Reshaping a nanobody against CheX

A glutamate on a helix of CheX, from a Leptospiraceae bacterium, meets several side chains of this nanobody's CDR3 loop. A structure prediction model produces every structure and binding outcome described here; none is measured.

Target: MKAEVINPFLNATTTVFQDLLKVPLVRGRMLLRSSPLPSHEVAIYLTLKGKHTGTVVYSMNFDAALKIAHRLVPSLKKEELINEYRDIIGEVSNMITGNALQIFIKQGTDLDLSVPMVLDIRTRKPEVHEVQTVCIYFYSRFGLLETLIAMK

Starting nanobody: QVQLVESGGGLVQAGGSLRLSCAASGRGLDKYSFGWFRQAPGKEREIVGAISWDGGSTYYADSVRGRVTISRDYAQNTVYLQMNSLKPEDTAVYYCAARRSESTKYIHLEPFYQYWGQGTQVTVSS

Here is the predicted structure of the unmutated complex.
Amino acid sequence: MKAEVINPFLNATTTVFQDLLKVPLVRGRMLLRSSPLPSHEVAIYLTLKGKHTGTVVYSMNFDAALKIAHRLVPSLKKEELINEYRDIIGEVSNMITGNALQIFIKQGTDLDLSVPMVLDIRTRKPEVHEVQTVCIYFYSRFGLLETLIAMK
Amino acid sequence: QVQLVESGGGLVQAGGSLRLSCAASGRGLDKYSFGWFRQAPGKEREIVGAISWDGGSTYYADSVRGRVTISRDYAQNTVYLQMNSLKPEDTAVYYCAARRSESTKYIHLEPFYQYWGQGTQVTVSS
Repeated sequence: MKAEVINPFLNATTTVFQDLLKVPLVRGRMLLRSSPLPSHEVAIYLTLKGKHTGTVVYSMNFDAALKIAHRLVPSLKKEELINEYRDIIGEVSNMITGNALQIFIKQGTDLDLSVPMVLDIRTRKPEVHEVQTVCIYFYSRFGLLETLIAMK
Repeated sequence: QVQLVESGGGLVQAGGSLRLSCAASGRGLDKYSFGWFRQAPGKEREIVGAISWDGGSTYYADSVRGRVTISRDYAQNTVYLQMNSLKPEDTAVYYCAARRSESTKYIHLEPFYQYWGQGTQVTVSS
């Protein structure tokens, strides 16, 4: 797994969550998995293209997603949050994507990312293939963020 | 990398009009939404207006609703802010900002804007 892909995502995730959420984000374990299959209820999917091809997946439980969404748009009531959280989480994912792309460009790395897709995997899971995957955990008072980076 | 350069600021009499321009350059600009923000001396920066990536949704702050129009020229990658009926309280540095998103929602939320211009001064005299 290439450091030039992994490190920008680690930095982008940490920077965006800490700057956007204004709370500590602690990096946890890094381990290898056999696929980028998300472990939690809310998943964000990105496609990596260019010098490398692959998939980036974030996942978090539903309660964590609602807490993050409420933190970002505190004027929404509970019923509104249930209907809007995917769009709000999508915007967080777009910021991480843009930050990582900025790092790739600055380093001269020819990589691009798709627009994020946010899913509730209790109702639908995308197909994923067996590919060596780096899994990184992040922790905050909102919960666990699982980050999966798979390159073909 | 997206770069934003604002122009069109200056001194204008109250009741007058001014059009600000934001020239954007970079990769994948068709996936970006744009916003205009302003900061008066001693005040926090605030949204003025925003336009979604496809031009299908716009947002205007209540303080300027009915007096401003945001638009985008996709061929020239330029975003415009037309300001009419200007008031002294509109005096501020105006910033163009961009965010990568194909969503038409939450285009007014400043924390989601990743690229910023240097700003252009608008001064409205009485």

Numbering runs sequentially along each chain, without an antibody scheme. Each mutant is built on the template, the best design so far. Substitutions are in the binder's CDR3 unless noted.

We begin with R99K/S103Y. Binder R99 forms a salt bridge with that glutamate, target E91, and S103 hydrogen-bonds to it. Binding rises, per the model, and this mutant becomes the template. K99 keeps the bridge, while Y103 lies against target D87, G90 and E91 and hydrogen-bonds to the P116 backbone. The ring plausibly covers helix surface that serine cannot, though the two substitutions are not tested apart.

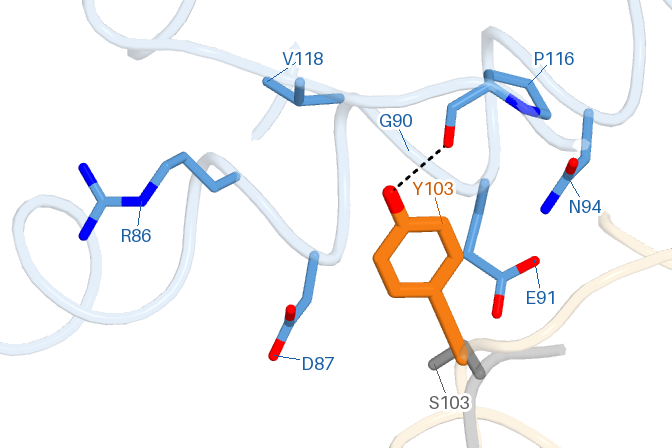
S103Y near target D87, G90, E91 and P116, with the old side chain gray, the new one orange and target residues blue. These views use one predicted model apiece and draw its polar contacts as dashes; some don't hold up in repeat predictions, and the text doesn't count them.

Next is R100S/F112R. Binder R100 hydrogen-bonds to the backbone of target L113 and, through its own backbone, to N94; F112 rests on target L20, L72 and E91. This mutant is predicted to bind far more weakly than the template. The model cannot place it reliably. Losing arginine's reach or putting a charge against leucines could each be responsible.

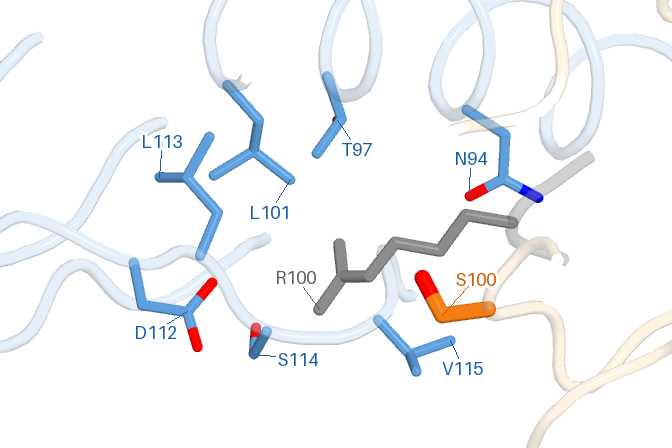
R100S beside target N94, L101 and L113.

The binder is then changed by Q114Y. Its glutamine lies on target M95 and hydrogen-bonds to the backbones of N94 and M95. The predicted result is impaired binding. No dependable pose emerges, so we can only suspect that the ring is too bulky against this helix.

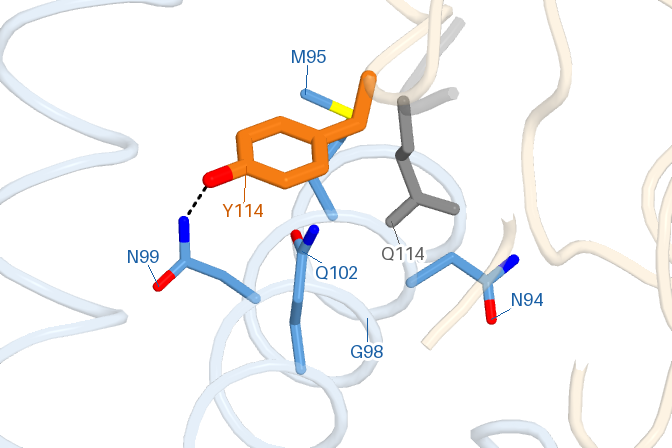
Q114Y beside target N94, M95 and G98.

Q114L replaces the same glutamine, with its hold on target N94 and M95. In the model, this substitution seems favorable to binding, and it joins the template. L114 gives up the hydrogen bonds and nestles against target M95 and G98. A methionine and a glycine offer a nonpolar patch that probably suits leucine better than either a polar amide or a large ring.

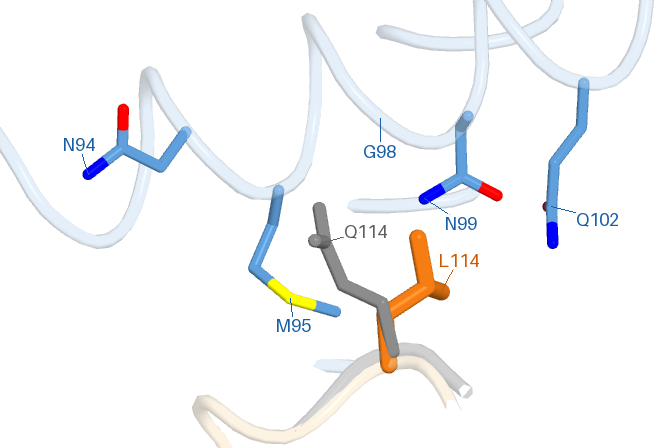
Q114L beside target M95, G98 and Q102.

R100F alters only the arginine that bonds to target N94 and L113. Predicted binding deteriorates sharply, and the pose becomes uncertain. Phenylalanine's side chain cannot donate hydrogen bonds to the target backbone, and its rigid bulk may also fit poorly.

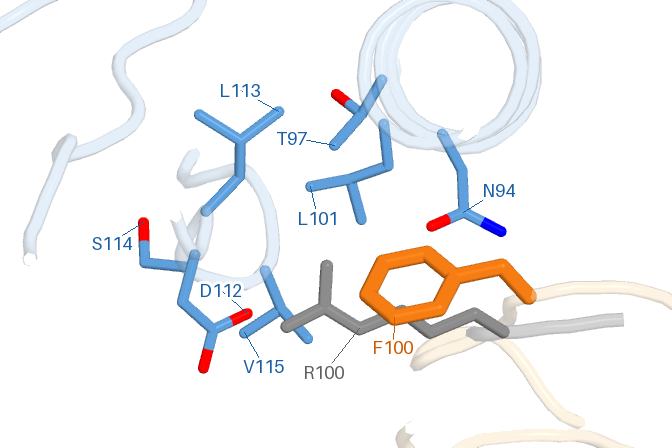
R100F beside target N94, L113 and S114.

P111K replaces a proline that only grazes target L20 and M95. Following this substitution, the modelled complex shows greatly improved binding, and lysine enters the template. K111 leans on target L20 and hydrogen-bonds to the L72 backbone, although binder Y103 loses its packing on E91. Lysine seems to serve twice, with a greasy stem for the leucine and an amine for a backbone carbonyl.

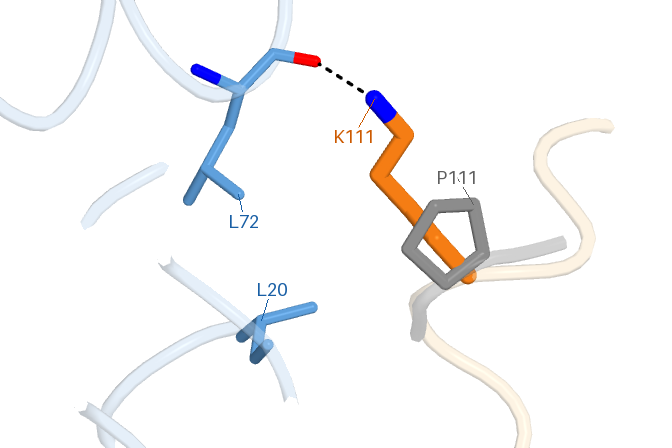
P111K beside target L20 and L72.

We try R100P, at an arginine that now bonds to the backbones of target L113 and S114 as well as to N94. Binding drops, per the model. P100 keeps the main-chain bond to N94 but loses the others, which suggests that the arginine side chain itself is valuable.

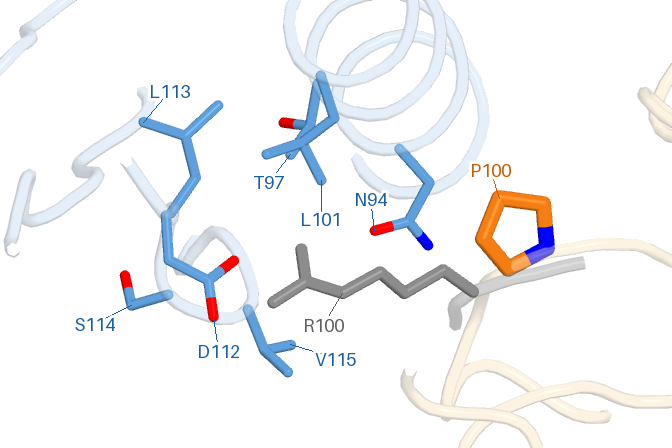
R100P beside target N94, L113 and S114.

S101G removes a serine that hydrogen-bonds to target E91 and N94. This mutant is predicted to bind more strongly than the template and replaces it. G101 only brushes target N94 and V115, but its neighbors gain: binder Y103 adds a main-chain bond to N94 and packing on M117, and Y106 settles against E91. Glycine may let the loop seat more closely, repaying the lost bonds.

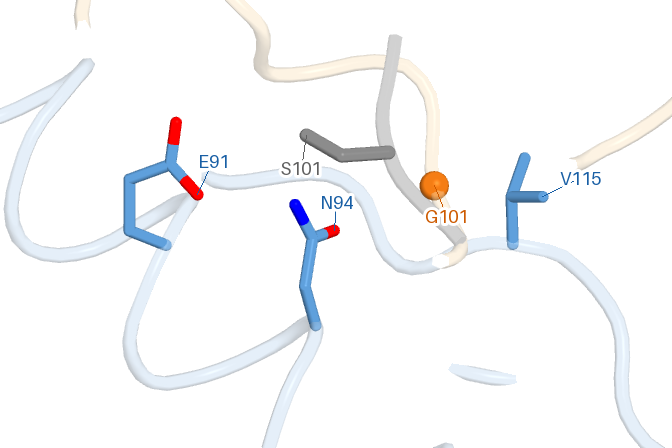
S101G beside target E91, N94 and V115.

The binder is next changed by K111P, restoring proline where lysine touches target L20 and L72. What follows in the prediction is weaker binding. Proline again makes only glancing contact with target L20 and M95, so lysine's advantage appears to persist alongside G101.

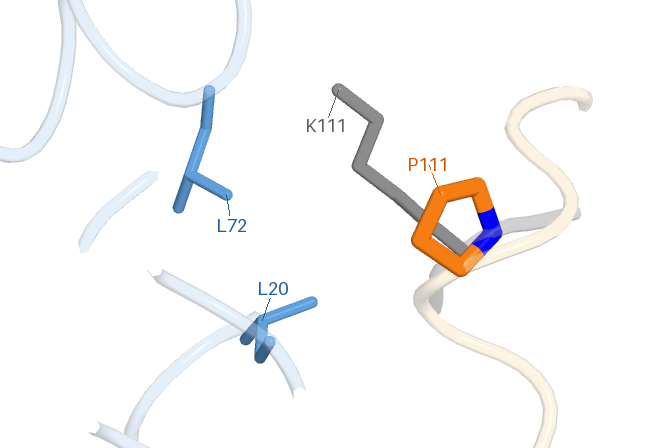
K111P beside target L20 and L72.

In I107T/F112L, the isoleucine being replaced scarcely meets target E91, while the phenylalanine covers L20, L72 and E91. The pair seems unfavorable to predicted binding. T107 and L112 keep the same partners, and binder R27 and K31 in CDR1 gain salt bridges to target D110 and D112. However, binder E102 leaves target V115, and Y103 loses its contacts with G90 and N94. The loop may have shifted, but neither substitution can be singled out.

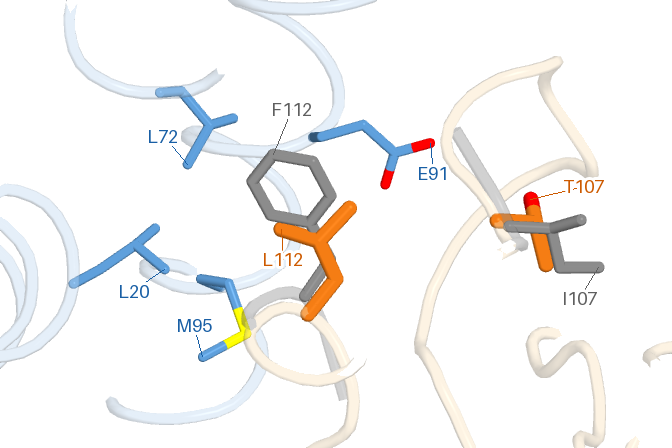
F112L and I107T with target L20, L72, E91 and M95.

G101N/Y103H changes both the glycine skimming target N94 and V115 and the tyrosine, which now lies on G90, M117 and V118 and hydrogen-bonds to N94 and the V118 backbone. Computed binding deteriorates greatly. N101 presses on target N94, H103 finds no lasting partner, and binder K31 and R100 lose their packing on target V115 and L101, respectively. Crowding at 101 and a shorter ring at 103 are both plausible causes.

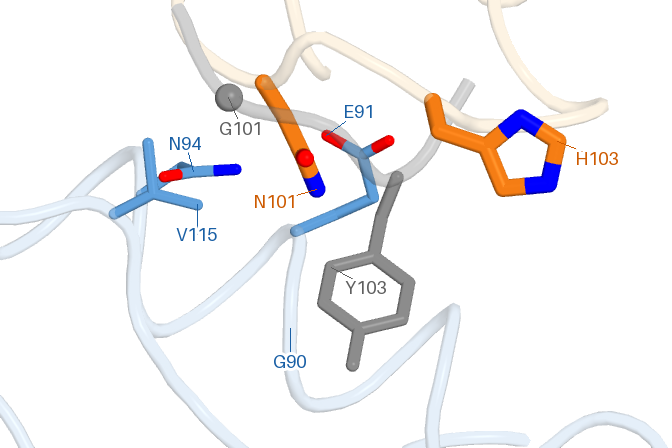
Y103H and G101N with target G90, E91, N94 and V115, the old binder laid onto the new pose.

K111V swaps out the lysine that spans target L20 and L72. Following this substitution, the modelled complex shows severely impaired binding. Like proline, valine hardly reaches target L20 and M95. A nonpolar side chain is apparently not enough without the length and the hydrogen-bonding tip.

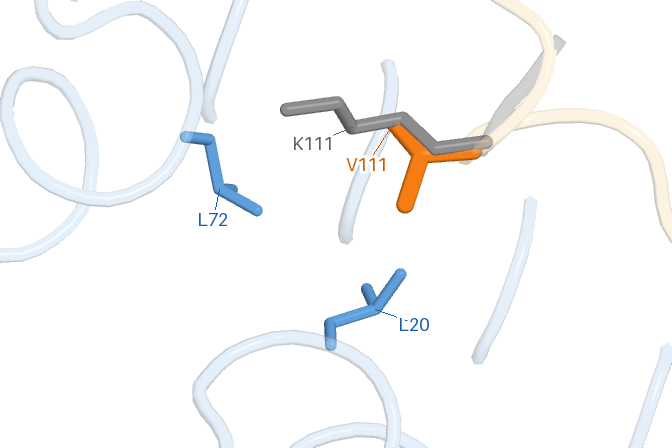
K111V beside target L20 and L72.

We try Y103H alone, replacing the ring that bridges target G90 and the M117–V118 strand. Binding drops steeply, per the model. H103 touches target G90 and hydrogen-bonds to D87, but loses the strand, and binder Y106 slips off E91. Histidine is probably too short to span helix and strand. This substitution could account for the earlier double mutant's decline, leaving the effect of G101N unknown.

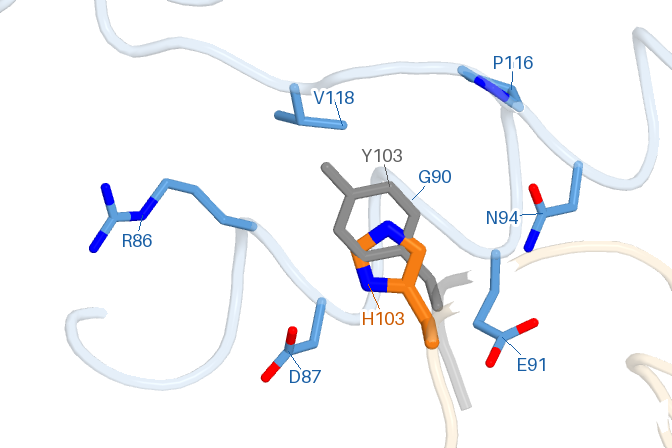
Y103H beside target D87, G90, N94 and V118.

R27Q, in CDR1, replaces an arginine in faint contact with target D112. This mutant is predicted to bind about as strongly as the template, which stays unchanged. Q27 has no stable target contact, suggesting that the charge at this edge contributes little.

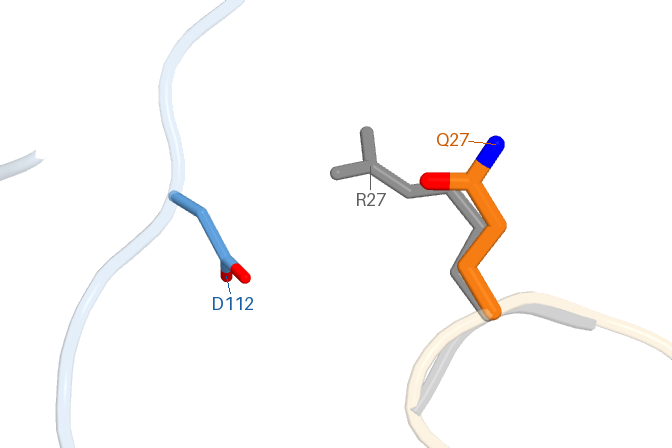
R27Q near target D112.

The binder is changed by G101Y/Y106S. The glycine sits lightly by target N94 and V115, while the tyrosine lies against V73, I88 and E91 and hydrogen-bonds to E84. A large impairment of binding is predicted. Y101 packs against target N94 and V115, but S106 reaches only E91, and binder R100 loses contact with N94 and L101. Added bulk may displace the loop, and serine may leave a nonpolar patch uncovered; these effects are not separated.

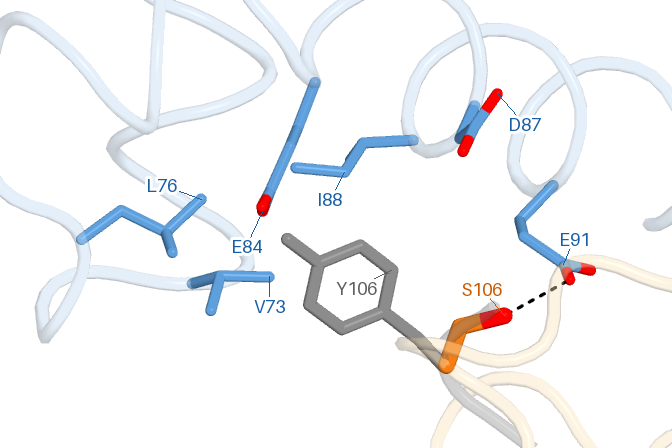
Y106S beside target V73, E84, I88 and E91.

The best design carries R99K/S101G/S103Y/P111K/Q114L. It has a confidently modelled interface and is predicted to bind far better than the starting nanobody.

Final nanobody: QVQLVESGGGLVQAGGSLRLSCAASGRGLDKYSFGWFRQAPGKEREIVGAISWDGGSTYYADSVRGRVTISRDYAQNTVYLQMNSLKPEDTAVYYCAAKRGEYTKYIHLEKFYLYWGQGTQVTVSS

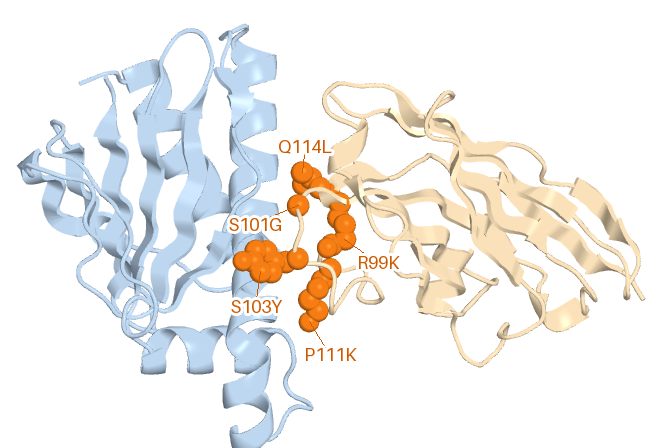
The whole final complex, with the target pale blue, the binder pale orange and side chains that differ from the start as orange spheres.

For this target, the predictions favor a CDR3 that covers the helix around E91 and reaches backbone groups on either side. On the binder, they favor arginine at 100 for target L113 and S114, glycine at 101, tyrosine at 103 between target G90 and V118, lysine at 111 for target L20 and L72, and leucine at 114 against target M95 and G98. A positive charge at 99 pairs with target E91, and the aromatics at 106 and 112 cover nonpolar patches, though none of these is tested alone. The predictions disfavor phenylalanine or proline at 100, histidine at 103, short side chains at 111 and tyrosine at 114.